# Editing an antibody against MORN repeat-containing protein 5

The target, MORN repeat-containing protein 5 from Thalassiosirophycidae (possibly a single domain): MDSSKNNQRPTEEQRPRSLSVENSNYTIAGIKGKYTGEINQEGKPHGSGSFVREHGGITYVGEWRDGGRVREGAYYNGGRLLGNVVWE

The starting antibody Fv: VH: EVQLVESGGGLVKPGGSLRLSCAASGFRFRFQLMHWVRQAPGKGLEWVSSINHDGNNAYYADSVKGRFTISRDNSGNSLFLQMNSLRVEDTAVYYCARLQVPLLDFPNVKVENNWGQGTLVTVSS VL: QSVLTQTPSASGTPGQRVTISCSGSRSILGRNFVYWFQQFPGAAPQLLIYRNNERPSGVPARFSGSKSDTSASLAISGLRSEDEAHYYCAAFDDSLNRWVFGGGTKVTVL

Modelled complex:
């Protein structure tokens, strides 16, 4: 438990940084594309994000952990919903 | 718990306007294709409008095109329907809905399906 | 005019099997999953069947569904008085990115 005596002073507390990128080149599961969203300190998708494949226009939006898709997400093509997925 | 709470319905004269709101909680609103579905008194369900996850693509039933505008605020977890040039036949309960669709050819994908309580719009002189 | 056509009513006595039909074009039902919604008076619809014949958690096994390229059916076996409701078939039209609903079938328990 790392708390100062005065937890109301946000200016001196260093909060964890949420790292993110926009339209950055990634290869995910062998597929090249652009990722927008949160990343971990190793630069892997981690948190909320979207990945647009370089070819075909398919977009995945969802939750990520250490470069893998987790919990839930959805696939779109050109704004059309292709479907929802749940990862286990 | 997932909640969808509509507001903004009421009585309005033909030619008038109303703005419906839907407050969403309990799920990742910004991933979802979201919908408005209405039900005239004593009638069936009629799809009205949908908007994709990022708000850049919107779709409308022919009966409302040019008069209704769907929008969303992902930071505020809110869905909206601006209804202009209202007609008597627009009288209905309006539902905000998350109607997930499992990805084709993937086995046994669970979907979530949630409706609000609805908000009544009455268009009458 | 509904893209999906349902008969407006069906009835049965407790314990009977009731079947509700839903007709549609090959371009809708042949390409897309069918869904069924149950709506009690004064309440919002609730999902009853998805992916043609899958039941969400909490839906009793006496509800079952089937689909062909131009029709879908919902069967209620062991009919109970609490099954008296409106039932809607629906599909998500993937070509137009929109939902279509059938006109609904009122099930009456005699």
């Amino acid at each position: 438990m790392d708390s100062s005596k005065n937890n109301q002073r946000p200016t001196e507390e260093q909060r964890p940084r949420s790292l993110s990128v926009e339209n950055s080149n990634y290869t995910i599961a062998g597929i090249k594309g652009k990722y927008t969203g949160e990343i971990n300190q190793e630069g892997k998708p981690h948190g909320s994000g979207s990945f647009v494949r370089e070819h075909g226009g398919i977009t995945y939006v969802g939750e990520w952990r250490d470069g893998g898709r987790v919990r839930e997400g959805a696939y779109y093509n050109g704004g059309r919903l292709l479907g929802n997925v749940v990862w286990e | 718990e997932v909640q969808l709470v509509e507001s903004g319905g009421g009585l309005v004269k033909p030619g008038g306007s109303l703005r419906l709101s839907c407050a969403a909680s309990g799920f990742r609103f910004r991933f979802q294709l979201m919908h408005w579905v209405r039900q005239a008194p004593g009638k069936g369900l009629e799809w009205v409008s949908s908007i994709n996850h990022d708000g850049n693509n919107a779709y409308y039933a022919d009966s409302v095109k040019g008069r209704f505008t769907i929008s969303r605020d992902n930071s505020g977890n809110s869905l909206f329907l601006q209804m202009n040039s209202l007609r008597v036949e627009d009288t209905a309960v309006y539902y905000c809905a998350r109607l997930q669709v499992p990805l084709l050819d993937f086995p046994n994908v669970k979907v979530e399906n949630n409706w609000g309580q609805g908000t009544l719009v009455t268009v009458s002189s | 005019q509904s893209v999906l056509t349902q008969t407006p009513s069906a009835s049965g006595t407790p314990g009977q099997r009731v079947t509700i039909s839903c007709s549609g074009s090959r371009s809708i039902l042949g390409r897309n999953f069918v869904y069924w919604f149950q709506q009690f008076p004064g309440a919002a619809p609730q999902l009853l069947i998805y992916r043609n014949n899958e039941r969400p958690s909490g839906v009793p096994a006496r509800f079952s569904g089937s689909k062909s390229d131009t029709s879908a059916s919902l069967a209620i076996s062991g009919l109970r008085s609490e099954d008296e409701a409106h039932y809607y078939c629906a599909a998500f039209d993937d070509s137009l990115n929109r939902w279509v609903f059938g006109g609904g079938t009122k099930v009456t328990v005699l």

The site lay across the target's strands and neighboring loops, including Tyr75, Tyr76 and the stretch from Gly79 to Val85. All three heavy-chain CDRs and light-chain CDR-L3 reached it. Numbering is sequential along each chain, with no antibody numbering scheme.

Every structure and effect reported here was computed by a model, not measured. Each step was compared with the parent, the best design up to then.

## 1. Heavy-chain Leu33Val

Leu33, in CDR-H1, packed against target Leu81, and its backbone hydrogen-bonded to target Tyr76. In a word, the prediction for Leu33Val was "better", and the edit was kept.

The pose shifted: Val33 lay against both Tyr76 and Leu81, with its backbone bonding to target Asn84. The shorter side chain may have allowed a snugger fit.

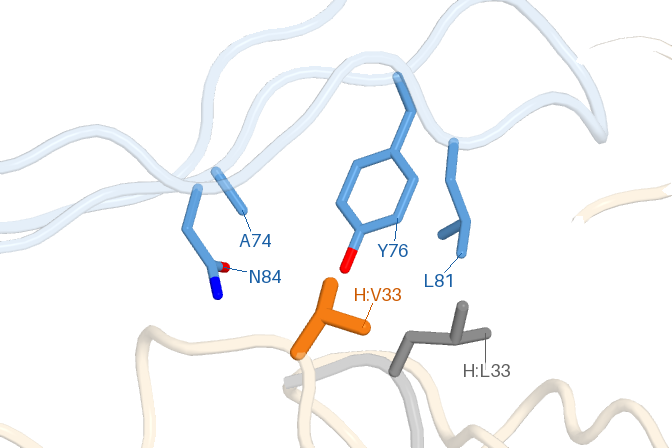
Heavy-chain Leu33Val near target Tyr76, Leu81 and Asn84, with the old side chain gray, the new one orange and target residues blue. In every panel, a dashed line is a polar contact in that particular model; some don't hold up in repeat predictions, and the text doesn't count them.

## 2. Heavy-chain Pro102Ile and Phe106Glu

In CDR-H3, Pro102 had no lasting target contact, while Phe106 rested on target Tyr75 and Trp87. The model suggested that the pair raised affinity, and both edits were carried forward.

Glu106 retained those contacts, hydrogen-bonded to Tyr75 and formed salt bridges with target Arg53 and Arg69. Ile102 grazed target Leu82 and Val85, and its neighbors gained backbone hydrogen bonds. Charge pairing plausibly helped, though neither edit was isolated.

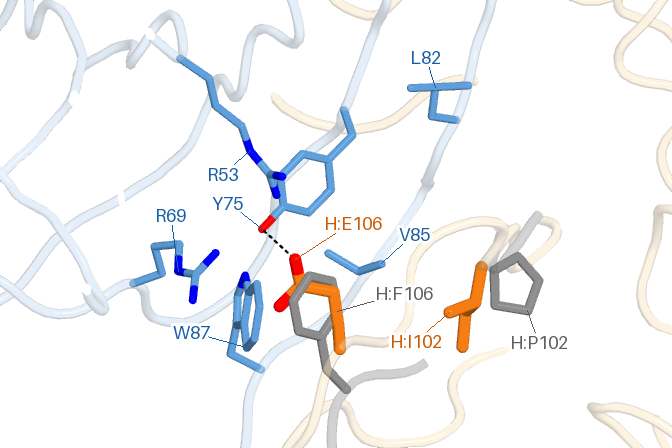
Heavy-chain Pro102Ile and Phe106Glu with target Arg53, Arg69, Tyr75, Leu82, Val85 and Trp87.

## 3. Heavy-chain Ala58Lys

Ala58, in CDR-H2, made no persistent contact with the target. Ala58Lys was predicted to leave binding essentially unchanged, and the parent stayed. Lysine found no partner either, which probably explains the indifference.

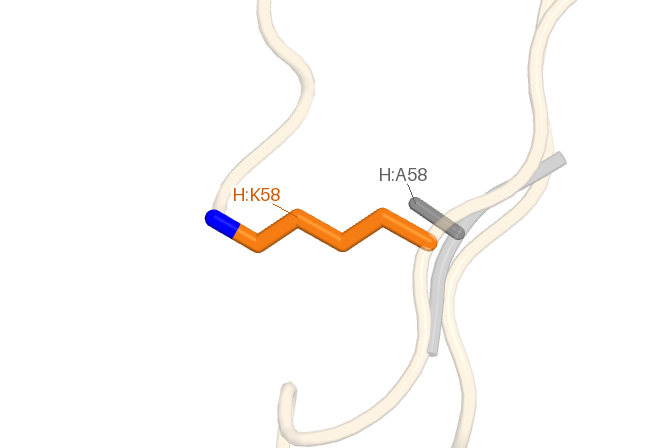
Heavy-chain Ala58Lys, with no target residue near enough to draw.

## 4. Heavy-chain Val33Phe

Val33 sat against target Tyr76, Leu81 and Asn84. The Val33Phe variant came out far behind in predicted affinity and was dropped.

Phenylalanine packed only against Leu81, and heavy-chain Leu99 lost its backbone bond to Asn84. Since valine also outdid leucine, space here seemed limited.

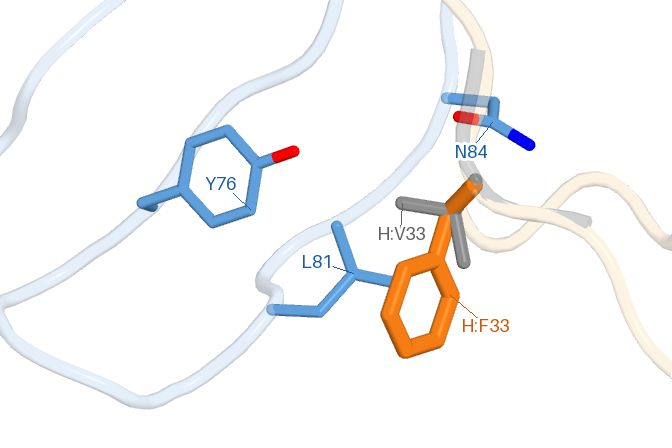
Heavy-chain Val33Phe with target Tyr76, Leu81 and Asn84.

## 5. Heavy-chain Tyr59Arg and Gln100Tyr

Tyr59, in CDR-H2, hydrogen-bonded to the backbone of target Gly79; Gln100, in CDR-H3, only brushed target Asn84. The computed verdict was "better", and this variant became the parent.

Neither new side chain made much contact. However, heavy-chain Asn52 gained a bond to Gly79 as light-chain Asn97 lost one, and light-chain Ser95 gained a backbone bond to target Arg80. The benefit may have been indirect.

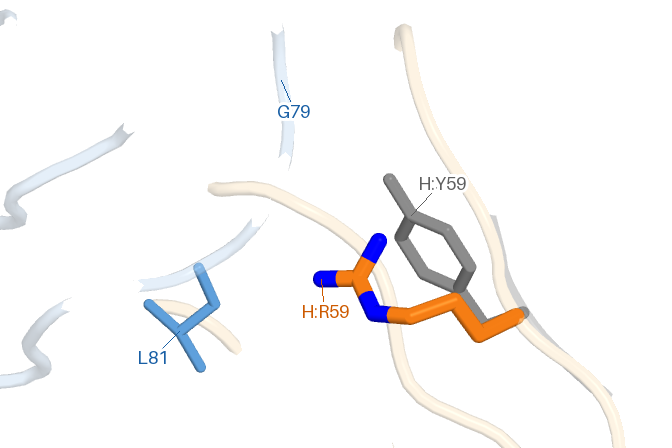
Heavy-chain Tyr59Arg with target Gly79 and Leu81.

## 6. Heavy-chain Arg28His and Asn52Ile

Arg28, in CDR-H1, formed a salt bridge with target Glu63 and lay against target Arg71 and Glu72. Asn52, in CDR-H2, touched target Tyr76 and bonded to the Gly79 backbone. The model suggested lower affinity, so neither edit was kept.

His28 reduced the salt bridge to a hydrogen bond, and Ile52, lacking a polar side chain, lost the Gly79 bond. Either could have been responsible.

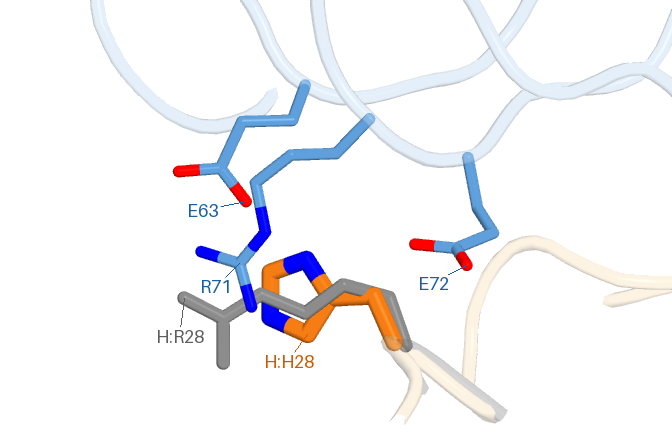
Heavy-chain Arg28His with target Glu63, Arg71 and Glu72.

## 7. Heavy-chain Asn52Ile and Glu106Gln

Asn52 bonded to target Gly79, while Glu106 paired with target Arg53 and Arg69. Replacing both was predicted to give a poorer binder, and the parent stood.

Uncharged Gln106 still touched target Tyr75 and Trp87 but lost both salt bridges. Ile52 again lost the Gly79 bond. Its presence in two weaker variants cast suspicion on it without settling the cause.

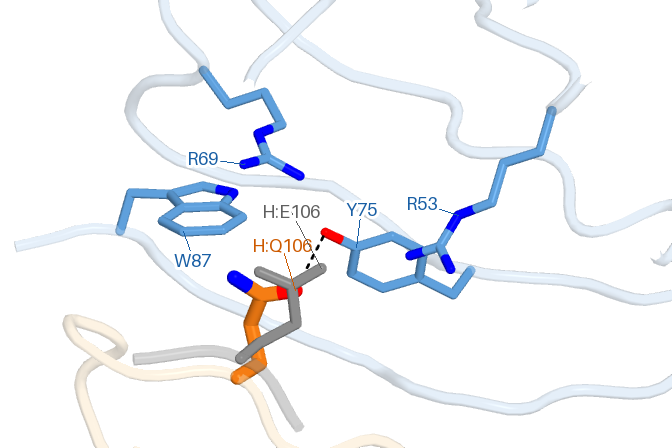
Heavy-chain Glu106Gln with target Arg53, Arg69, Tyr75 and Trp87.

## 8. Heavy-chain Ile102Glu

Ile102 by then packed against target Tyr75 and Val85. Ile102Glu came out about even in predicted affinity and was not adopted. Glutamate retained only the Val85 contact, suggesting that a hydrophobic side chain was not essential here.

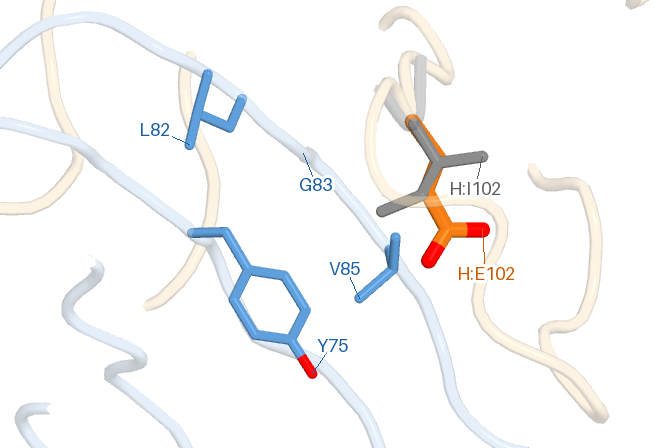
Heavy-chain Ile102Glu with target Tyr75, Leu82, Gly83 and Val85.

## 9. Heavy-chain Arg30Lys

Arg30, in CDR-H1, hydrogen-bonded to target Ser48. The prediction for Arg30Lys was, in a word, neutral, and arginine stayed. Lysine scarcely reached Ser48, so that bond probably contributed little.

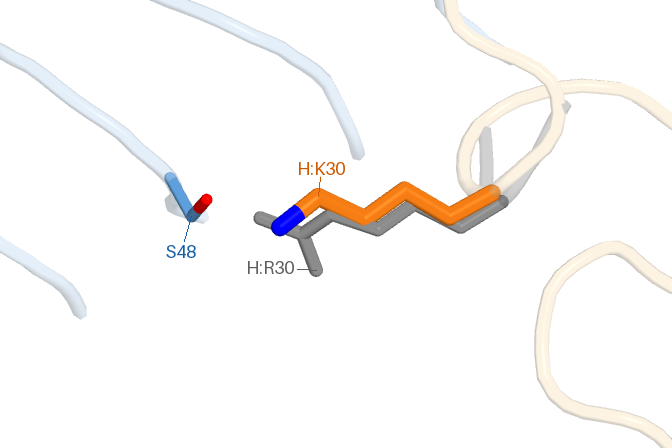
Heavy-chain Arg30Lys with target Ser48.

## 10. Light-chain Phe92Tyr

Phe92, in CDR-L3, leaned on target Leu81. The model suggested that Phe92Tyr left affinity about where it was, and the parent remained. Tyrosine made the same contact, so the shared aromatic ring apparently sufficed.

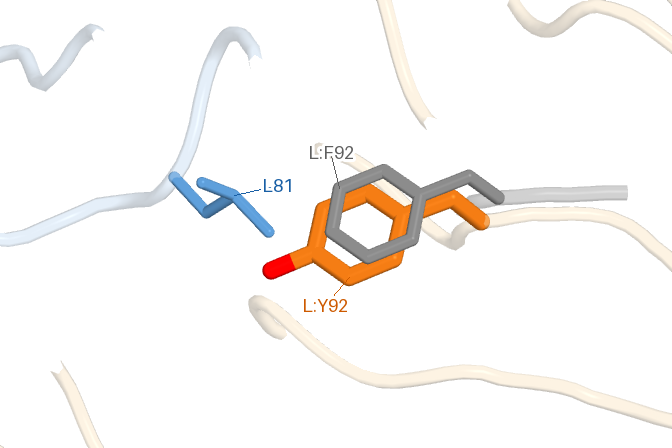
Light-chain Phe92Tyr with target Leu81.

## 11. Heavy-chain Arg28Lys and Leu104Phe

Arg28 paired with target Glu63; Leu104, in CDR-H3, nestled against target Ile58, Tyr75 and Leu82. The double edit was predicted to bind much like the parent and was set aside.

Lys28 preserved the salt bridge, as its positive charge would suggest. Phe104 touched only Tyr75, and heavy-chain Glu106 lost its bridge to target Arg53, with no evident net cost.

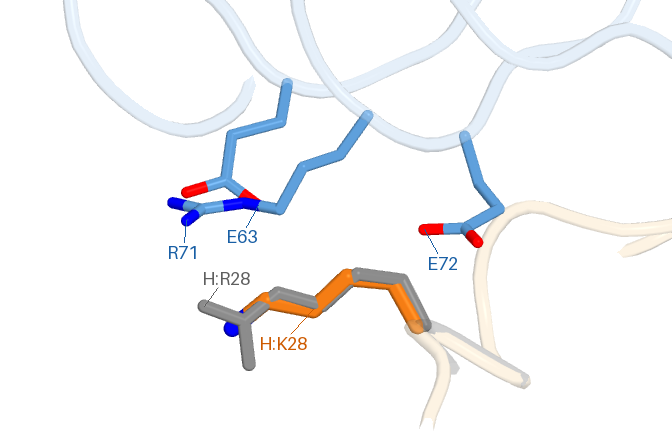
Heavy-chain Arg28Lys with target Glu63, Arg71 and Glu72.

## 12. Heavy-chain Phe27Tyr

Phe27, in CDR-H1, rested against target Glu72. Phe27Tyr came out level in computed affinity and was not retained. The ring packed as before, and the added hydroxyl found no target partner.

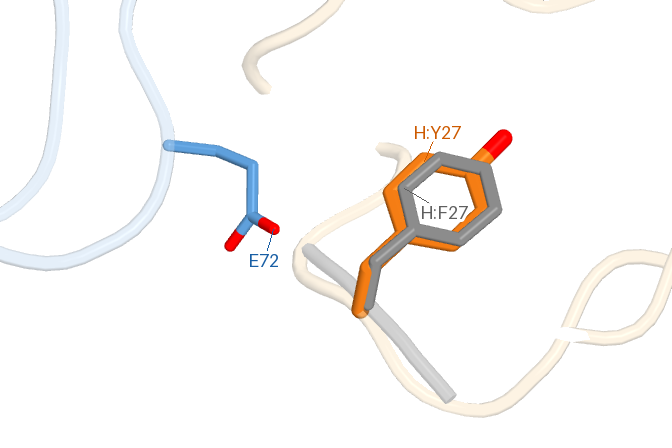
Heavy-chain Phe27Tyr with target Glu72.

## 13. Light-chain Asn97Arg

Asn97, in CDR-L3, touched target Arg80 and Leu81 and hydrogen-bonded to the Leu81 backbone. The predicted effect of Asn97Arg could be summed up as "worse", and it was discarded.

Arg97 lost the Leu81 contacts and placed a positive charge beside Arg80. Light-chain Asp94 and Ser95 also lost their backbone bonds to Arg80, consistent with repulsion or crowding.

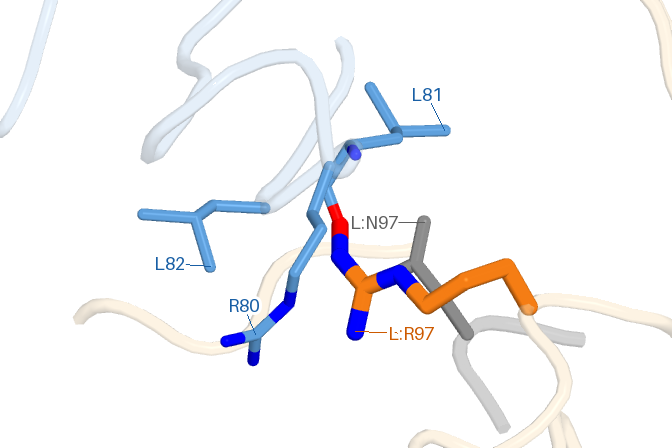
Light-chain Asn97Arg with target Arg80, Leu81 and Leu82.

## 14. Heavy-chain Arg59Tyr and Leu103Asp

Arg59 skimmed target Gly79 and Leu81, while Leu103, in CDR-H3, held target Leu82 through packing and a backbone hydrogen bond. The model suggested little change in affinity, so the parent stayed.

The restored Tyr59 hardly touched Gly79, and Asp103 largely let go of Leu82. The contacts did not explain why this was tolerated.

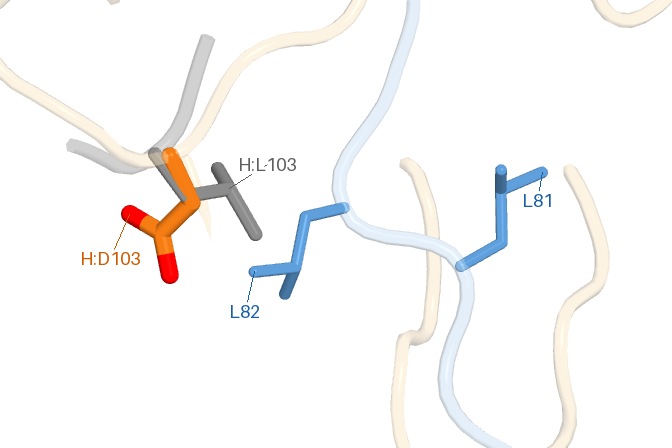
Heavy-chain Leu103Asp with target Leu81 and Leu82.

## 15. Heavy-chain Phe27His and light-chain Asp94Lys

Phe27 lay against target Glu72, and the backbone of Asp94 bonded to target Arg80. Together, the edits were predicted to leave binding about the same, and neither was adopted.

Lys94 kept the bond despite the reversed charge, presumably because it came from the backbone. His27 only grazed Glu72. Heavy-chain Arg28 lost its salt bridge to target Glu63 but also its like-charge approach to target Arg71, changes that may have offset each other.

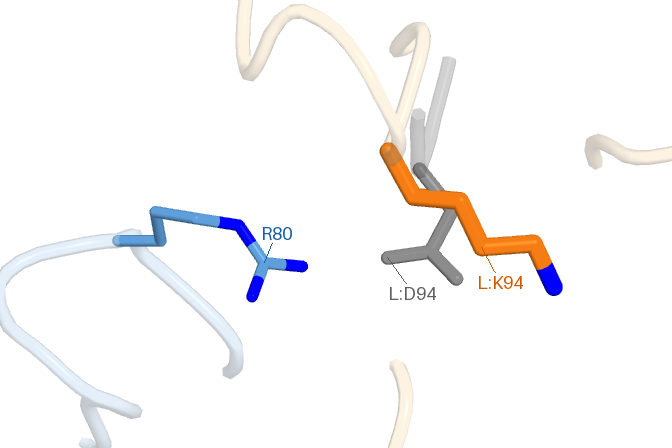
Light-chain Asp94Lys with target Arg80.

## 16. Heavy-chain Val101Glu and light-chain Ser95Gln

Val101, in CDR-H3, packed against target Leu81 and Gly83 and paired backbones with target Asn84. Ser95 made a backbone bond to target Arg80. This variant fell far behind in predicted affinity and was rejected.

Both new residues made only glancing contact, and both hydrogen bonds disappeared. A charge on this largely nonpolar patch was a likely cause, though Gln95 may have contributed.

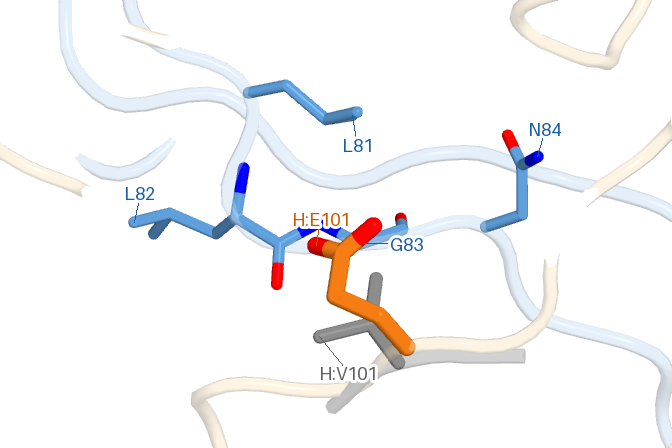
Heavy-chain Val101Glu with target Leu81, Leu82, Gly83 and Asn84.

## The final design

The best design overall came from step 5 and carried heavy-chain Leu33Val, Tyr59Arg, Gln100Tyr, Pro102Ile and Phe106Glu. It was predicted to bind far better than the start, with a confidently modelled interface.

Its sequence: VH: EVQLVESGGGLVKPGGSLRLSCAASGFRFRFQVMHWVRQAPGKGLEWVSSINHDGNNARYADSVKGRFTISRDNSGNSLFLQMNSLRVEDTAVYYCARLYVILLDEPNVKVENNWGQGTLVTVSS VL: QSVLTQTPSASGTPGQRVTISCSGSRSILGRNFVYWFQQFPGAAPQLLIYRNNERPSGVPARFSGSKSDTSASLAISGLRSEDEAHYYCAAFDDSLNRWVFGGGTKVTVL

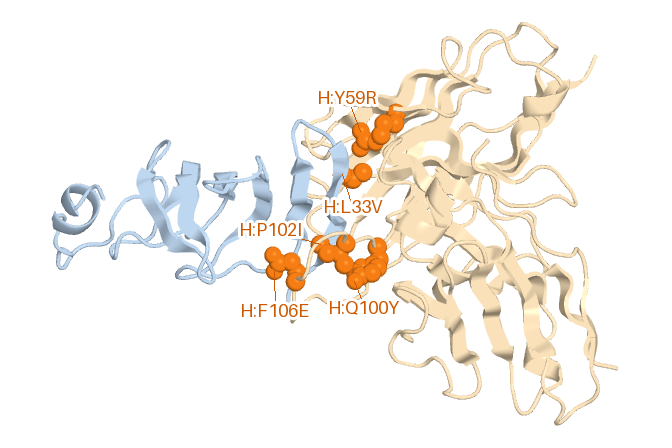
The final complex, with the target pale blue, the binder pale orange and side chains that differ from the start as orange spheres.

## What this target wants from a binder

The predictions favored a compact hydrophobic residue at heavy-chain 33, against target Tyr76 and Leu81; this was the only gain traced to a single edit. They also favored light-chain Asn97, bonding to the Leu81 backbone.

Evidence from paired edits was less certain. It pointed to a small nonpolar residue at heavy-chain 101, with its backbone paired to target Asn84, an acid at heavy-chain 106 facing target Arg53 and Arg69, and a hydrogen-bonding side chain at heavy-chain 52 for target Gly79. Arginine or lysine suited heavy-chain 28, although its salt bridge was not always needed. Heavy-chain 27, 30, 58 and 102 and light-chain 92 tolerated the replacements tried.

The predictions argued against a bulky ring at heavy-chain 33, arginine at light-chain 97 beside target Arg80 and, more tentatively, an acid at heavy-chain 101.